An antibody Fv against a Lacal_2735 family protein

A tyrosine sits among acidic and hydrophobic neighbours on the largely helical face of our target, a Lacal_2735 family protein from Psychroserpens sp. All structures and binding changes here were predicted by computer, and none was measured.

Target: MREITKPSVVITIDNLIKEKQLLVAQYSVLIEDAYNYMENDNELSDIFEYEATQVMHRITQLDTKLSLSLV

Starting Fv: VH: QVQLVQSGAEVKKPGASVKVSCKASGYVFLFRYIHWVRQAPGQGLEWMGTIGTNDGDTNYAQKFQGRVSMTRDTSTSTVYMELSSLRYEDTAVYYCARARGGVSRLVPRHLGSDLAYWGQGTLVTVSS VL: QSVLTQPASVSGSPGQSITISCTGTSSDIGDYNYVSWYQQHPGKAPKLMIYEYNKRPSGVSSRFSGSKSGNTASLTISGLQAEDEADYYCFSTADDDNLVFGGGTKLTVL

Folding the sequences together gives this model.
């Protein structure tokens, strides 16, 4: 059995902001790697860019959650 | 302008511990791999382990398992390596180095584990 | 624990080409391309010269090249110069749990 502790609205917003900060850093690194591999390994560069796109999608979903958390 | 700056030289007695710091600048600190490599006087390079800066997950060389601890502090962009139960043969220069490739879910770590950026090294001397 | 074998020393004259070998097993070199080479001058940190057995980082002279055949990786330095006098190490990252350096090769320029 798993116990789930619901944070307050303030704690929930803080956790979403911290998660977004990590995702933005992750996106930045993936884009840098996509660029750095472009000349020497196009296939790896494409894989890094694809993963970066998935991270950006998560950031967008998180932005939606942040805009709704005040309701 | 990736830069890794390590703490100063240390002199320790056998059985003590040493903790070496490696402060990073000039790049996004999170989602990178930092390796530790040592070199005994007149000897070759020896890989000790790796830490991921995003989650602090570590992978140690079997030789050092149980004696080495690697940690990071994201607020100061600093990685630490602590070696315990020091012996005379642990006298070495200790380097931190950042891998060329970052943390990725889809690209295996070994594809970018070449060590592109190095700290200046920290001499640890173990003597009585 | 595999060990990568390098010759202890090599020498060459200015303008010549020299090759430094790095021999391992199929699991650390032969079946994989994750070999890198490092140059180390006395008292200095190592510098990455070759990665993925034959790729050269930006800023590294085209006189340095890498190759691989079977279980042996090779670093070739053409147009040998005095500043090439240094220690050279190969490094295999084929096994994420056991990254391994070669024993090192001292290059002397005569």
């Amino acid at each position: 059995m798993r116990e789930i502790t619901k944070p307050s609205v303030v704690i929930t917003i803080d956790n979403l902001i911290k998660e977004k900060q990590l995702l933005v850093a992750q996106y930045s690194v993936l884009i840098e790697d996509a660029y750095n591999y472009m000349e020497n390994d196009n296939e790896l560069s494409d894989i890094f860019e694809y993963e970066a796109t998935q991270v950006m999608h998560r950031i967008t979903q998180l932005d939606t959650k942040l805009s709704l958390s005040l309701v | 302008q990736v830069q890794l700056v390590q703490s100063g030289a240390e002199v320790k007695k056998p059985g003590a511990s040493v903790k070496v710091s490696c402060k990073a600048s000039g790049y996004v600190f999170l989602f990178r791999y930092i390796h530790w490599v040592r070199q005994a006087p007149g000897q070759g390079l020896e890989w000790m382990g790796t830490i991921g800066t995003n989650d602090g997950d570590t992978n140690y060389a079997q030789k050092f398992q149980g004696r080495v601890s690697m940690t990071r502090d994201t607020s100061t962009s600093t990685v630490y390596m602590e070696l315990s139960s020091l012996r005379y043969e642990d006298t070495a220069v200790y380097y931190c180095a950042r891998a060329r490739g970052g943390v990725s879910r889809l690209v295996p770590r070994h594809l970018g584990s070449d060590l592109a950026y190095w700290g200046q090294g920290t001499l640890v001397t173990v003597s009585s | 624990q595999s060990v990568l074998t390098q010759p202890a020393s090599v020498s060459g004259s200015p303008g010549q080409s020299i090759t430094i070998s790095c021999t391992g097993t199929s699991s650390d070199i032969g079946d994989y391309n994750y070999v890198s080479w490092y140059q180390q001058h006395p008292g200095k940190a190592p510098k990455l010269m070759i990665y993925e057995y034959n790729k050269r980082p930006s800023g590294v002279s085209s006189r340095f090249s890498g190759s691989k055949s079977g279980n042996t990786a090779s670093l070739t330095i053409s147009g040998l110069q005095a500043e090439d006098e240094a220690d050279y190490y190969c490094f295999s990252t084929a096994d994420d749990d056991n990254l391994v350096f070669g024993g090192g090769t001292k290059l002397t320029v005569l």

H: and L: mark the heavy and light chains, target residues have no prefix, and numbering is sequential along each chain. Initially, CDR-H1 lay over L22 to D33, CDR-H3 reached from D33 and Y37 to Q54, and the light chain met N40 and D41. Each round mutated the best design so far, the template.

Round 1 made H:R105E in CDR-H3, where the arginine hydrogen-bonded to Q54 and, through its backbone, to E51. Predicted binding went up, and this became the template. The backbone bond survived, but the Q54 bond went and the glutamate sat near the like-charged E51, so the contacts did not explain the gain.

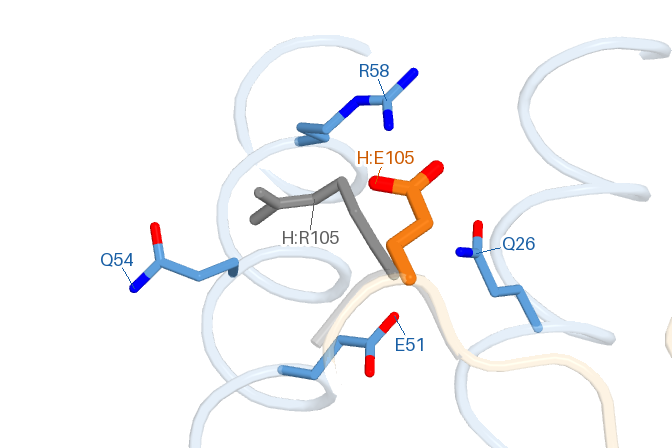
H:R105E near E51, Q54 and R58, with the old side chain gray, the new one orange and target residues blue. Only one of the repeated predictions is pictured each time, with dashes for its possible hydrogen bonds; a bond that most other predictions lack is treated as absent in the text.

Round 2 combined H:V28T in CDR-H1 with H:G101S in CDR-H3. The valine packed against A25 and V29, while the glycine only grazed D33. Once both were made, the modelled interaction strengthened, and we kept them. Threonine, shaped much like valine, held the same contacts, serine leaned on Y37, and H:R100 gained a hydrogen bond to the N36 backbone. Either mutation could have been responsible.

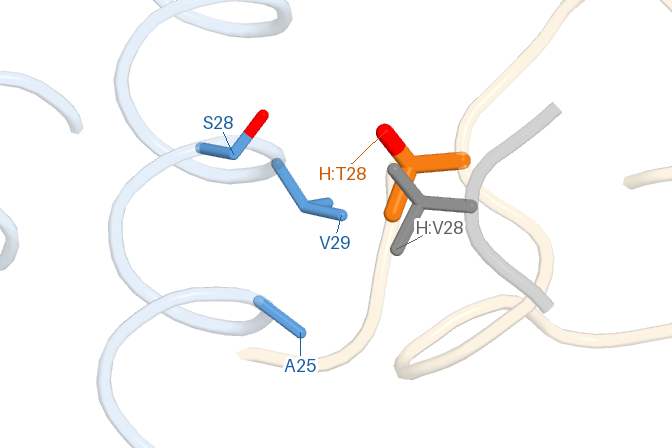
H:V28T beside A25, S28 and V29.

Round 3 paired H:E105Y with H:D114I, replacing the glutamate backbone-bonded to E51 and an aspartate that brushed Y37. Swapped into the template, they left predicted binding about the same and were not retained. Tyrosine kept the backbone bond without the charge repulsion, and isoleucine stayed peripheral. H:S104 settled against F48, L:E52 hydrogen-bonded to Y37, and H:S101 traded packing for a hydrogen bond there, all without net benefit.

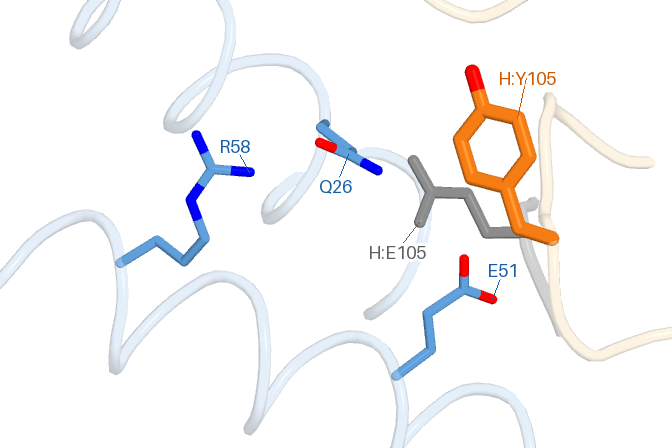
H:E105Y with Q26, E51 and R58.

Round 4 tried H:E105Y beside E51 again, now with H:G52T in CDR-H2 and H:H110G in CDR-H3, where neither old residue had steady target contact. Computed binding rose, and all three entered the template. Positions H:52 and H:110 remained out of contact. L:E52 gained its bond to Y37, while H:R100 lost the N36 bond and, like H:S101, its packing on Y37. An indirect effect on loop shape was plausible, but no mutation could be credited alone.

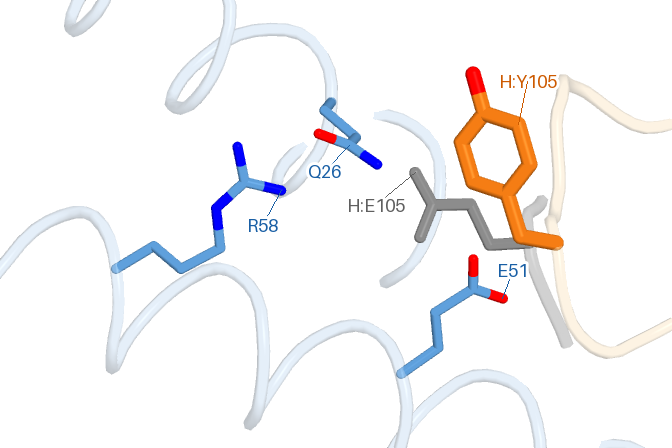
H:E105Y near Q26, E51 and R58.

Round 5 made H:R32Q and H:G102V. The CDR-H1 arginine lay against V29 and formed a salt bridge with E32, and the glycine backbone hydrogen-bonded to D33. With these in place, the predicted interaction was badly undermined, and the template stood. The Fv bound in another pose, with glutamine off the target and valine skimming Q26. Losing the charge pair or crowding the glycine's position could each have done it.

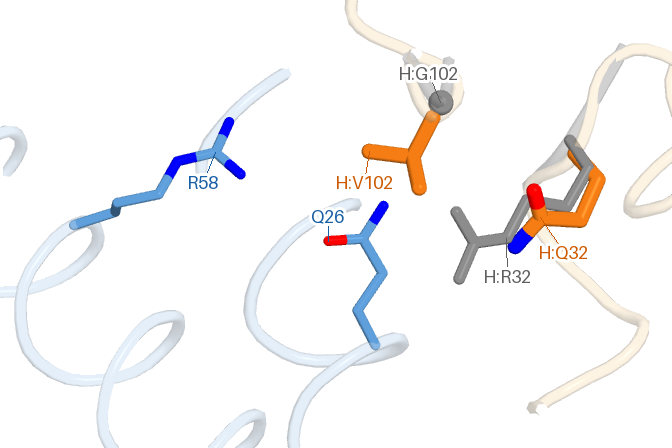
H:G102V and H:R32Q in superposed binders, with Q26 and R58.

Round 6 introduced H:R32Y, H:R100N and H:S101Q, replacing the partner of E32, an arginine hydrogen-bonded to Y37, and a serine lightly touching D33 and Y37. The set severely impaired modelled binding and was dropped. In a changed pose, tyrosine and glutamine just reached M1 and I4, and asparagine found no steady partner. Removing two positive charges facing an acidic surface was a likely cause.

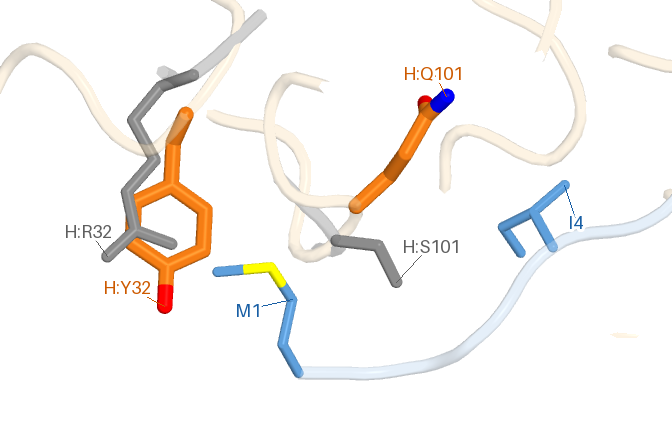
H:R32Y and H:S101Q in superposed binders, with M1 and I4.

Round 7 combined H:G102L, at the glycine bonded to D33, with H:V107D, at a valine nestled against L44, I47 and F48. Predicted binding fell steeply, so we kept the template. The Fv shifted, leaving leucine on Q26 and aspartate out of contact. A carboxylate is costly to bury in a hydrophobic patch, though the bulk of leucine may also have mattered.

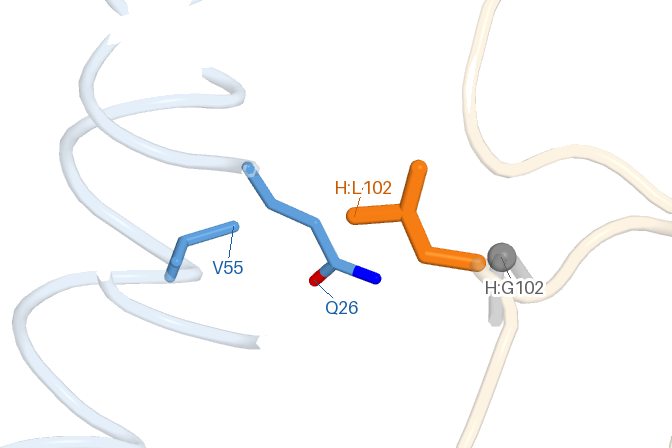
H:G102L in superposed binders, with Q26 and V55.

Round 8 made H:R32T, H:S104N and H:Y105F. Besides the arginine on V29 and E32, this replaced a serine that touched F48 and hydrogen-bonded to E51, and the tyrosine backbone-bonded to E51. Once they were made, the computed interaction was far weaker, and we discarded them. No reliable pose emerged, so the missing salt bridge was only a suspect.

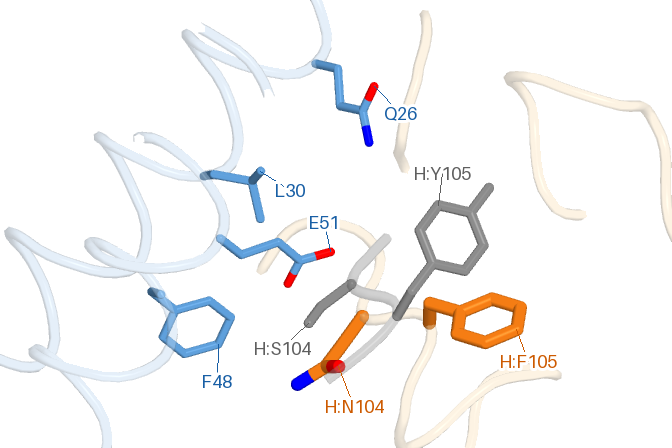
H:Y105F and H:S104N superposed on the template's pose, with Q26, L30, F48 and E51.

Round 9 tested L:N54S at a CDR-L2 asparagine with no steady target contact. The swap did not appreciably alter predicted binding and was not adopted. Serine was equally detached, presumably explaining the indifference.

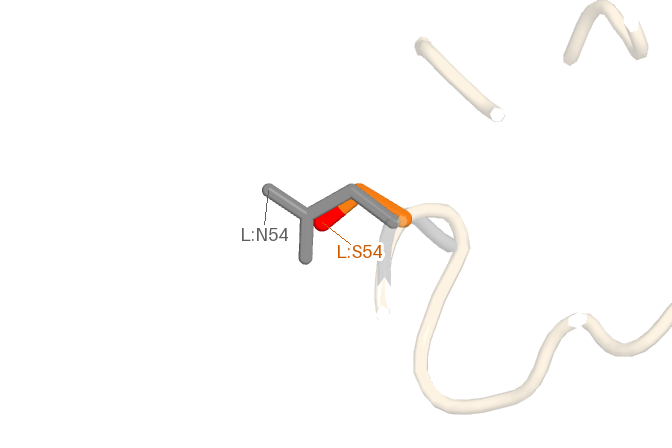
L:N54S, with no target residue close enough to draw.

Round 10 brought together H:G102T, H:Y105R and L:K55Y. The heavy-chain residues made backbone bonds to D33 and E51 respectively, and the lysine by now only brushed N40 and D41. Modelled binding dropped sharply, and the template stayed. Threonine kept the D33 bond and pressed against V29, L30, D33 and F48, arginine regained Q54, and tyrosine grazed N40. However, H:T28 left A25 and L:E52 lost its Y37 bond. Threonine may have wedged the interface apart, although restoring arginine also undid an earlier gain.

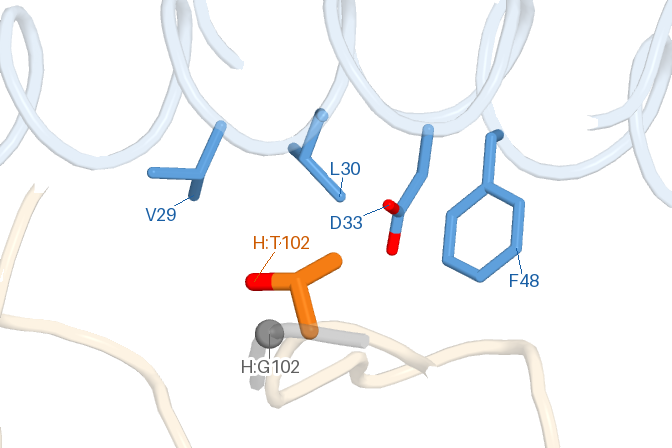
H:G102T among V29, L30, D33 and F48.

Round 11 made H:F31H, H:R32Y and H:Y105H. The CDR-H1 phenylalanine rested on L22, A25, Q26 and V29, the arginine paired with E32, and the tyrosine backbone held E51. With all three made, the predicted interaction was greatly weakened, and none was kept. The complex could not be placed with confidence, perhaps because neighbouring hydrophobic and ionic anchors changed together.

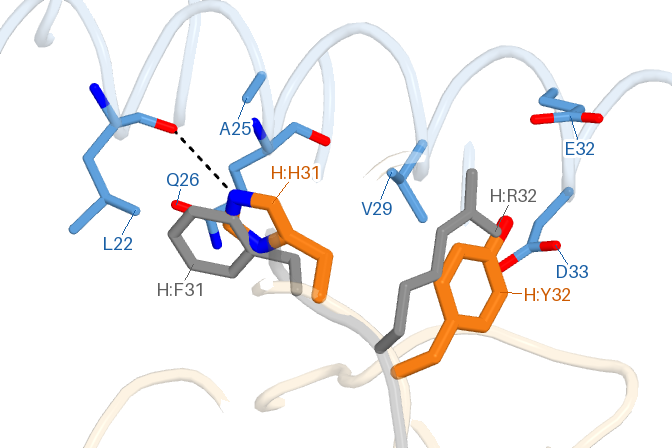
H:F31H and H:R32Y with L22, A25, Q26, V29, E32 and D33.

Round 12 made H:F31D alone, at that same ring over L22, A25, Q26 and V29. It heavily impaired computed binding, and phenylalanine stayed. Aspartate still touched Q26 and V29 and hydrogen-bonded to the Q26 backbone, while H:R100 regained packing on Y37, but L22 and A25 were left uncovered. Apparently a polar bond could not replace the ring's hydrophobic burial.

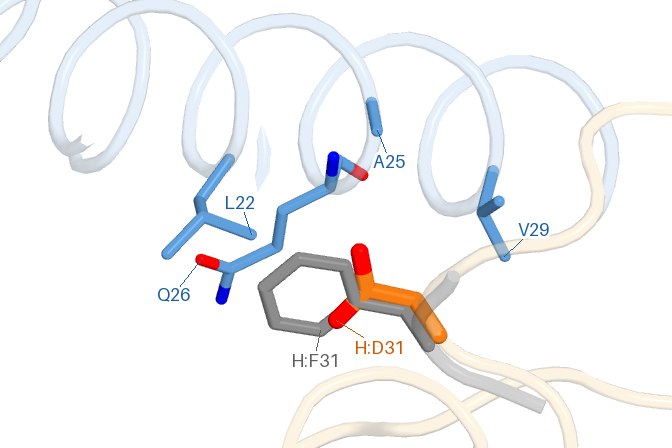
H:F31D facing L22, A25, Q26 and V29.

Round 13 was the reversion H:S101G, removing a serine that skimmed D33 and Y37. Predicted binding held about level, leaving the template unchanged. Glycine merely brushed D33, suggesting that the serine contributed little in this background.

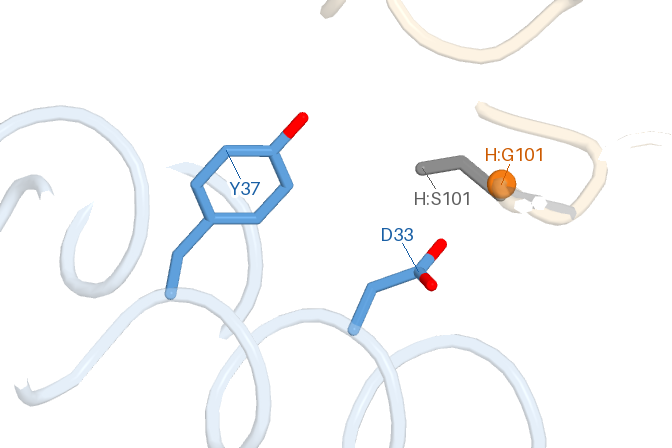
H:S101G beside D33 and Y37.

Round 14 paired H:R98Y, at a CDR-H3 arginine grazing E32, with H:V107E, at the valine on L44, I47 and F48. Once both were made, the modelled interaction suffered badly, and we set them aside. The pose changed and neither new residue held the target. As in round 7, an acid facing the hydrophobic patch was a likely culprit, but it was never tested alone.

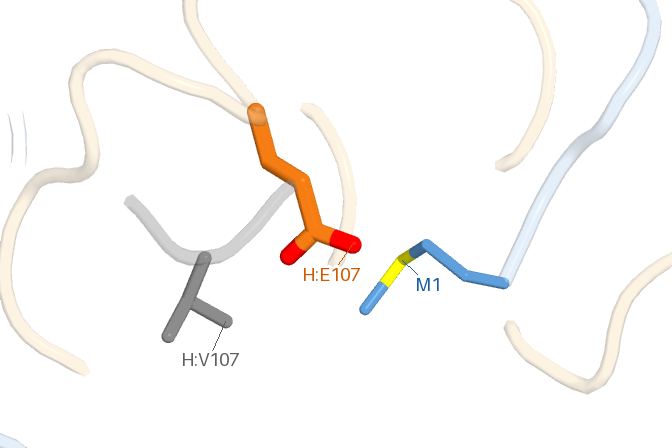
H:V107E in superposed binders, with M1.

Round 15 made H:L111T, at a CDR-H3 leucine resting on L44. The swap left predicted binding essentially unaltered and was not carried forward. Threonine touched Y37 and F48 as well as L44, so this position seemed to tolerate a smaller, more polar residue.

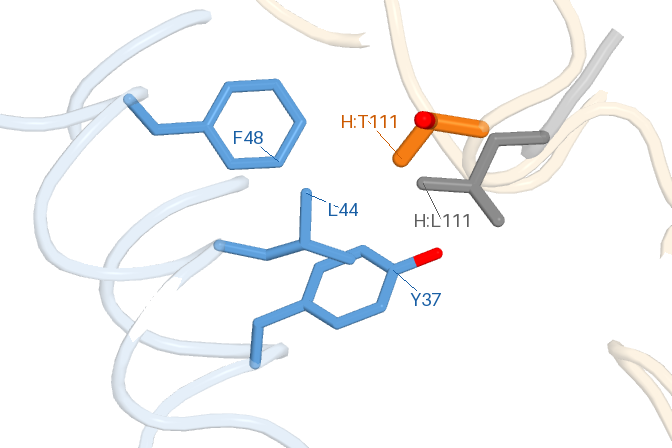
H:L111T against Y37, L44 and F48.

The best design was therefore that of round 4, carrying H:V28T, H:G52T, H:G101S, H:R105Y and H:H110G. It had a confidently modelled interface and far better predicted binding than the start.

Final Fv: VH: QVQLVQSGAEVKKPGASVKVSCKASGYTFLFRYIHWVRQAPGQGLEWMGTITTNDGDTNYAQKFQGRVSMTRDTSTSTVYMELSSLRYEDTAVYYCARARSGVSYLVPRGLGSDLAYWGQGTLVTVSS VL: QSVLTQPASVSGSPGQSITISCTGTSSDIGDYNYVSWYQQHPGKAPKLMIYEYNKRPSGVSSRFSGSKSGNTASLTISGLQAEDEADYYCFSTADDDNLVFGGGTKLTVL

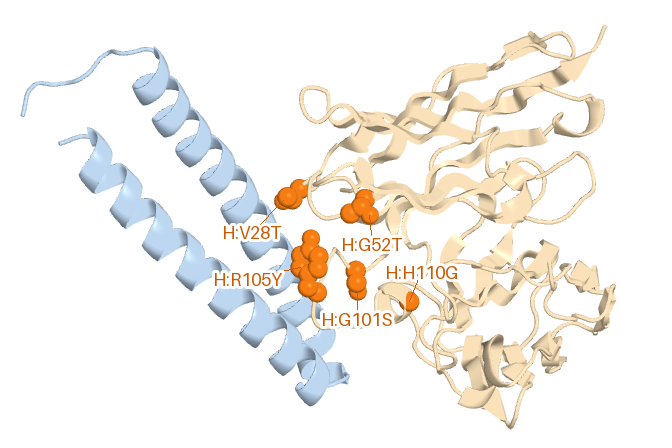
The final complex, target pale blue and binder pale orange, with side chains differing from the start as orange spheres.

For this target, the predictions favored hydrophobic cover on two patches: phenylalanine at H:31 over L22, A25, Q26 and V29, and H:L106 and H:V107 over L44, I47, F48 and Y50. Around these they favored arginine at H:32 for E32, glycine at H:102 against D33, and hydrogen bonds from H:R100 and L:E52 to Y37 and from H:S104 and the H:105 backbone to E51. Positions H:101, H:111 and L:54 tolerated the changes tried. The models argued against acids on either patch, loss of H:R32, bulk at H:102 and arginine at H:105, though only the cases against H:D31 and H:R105 rested on single mutations.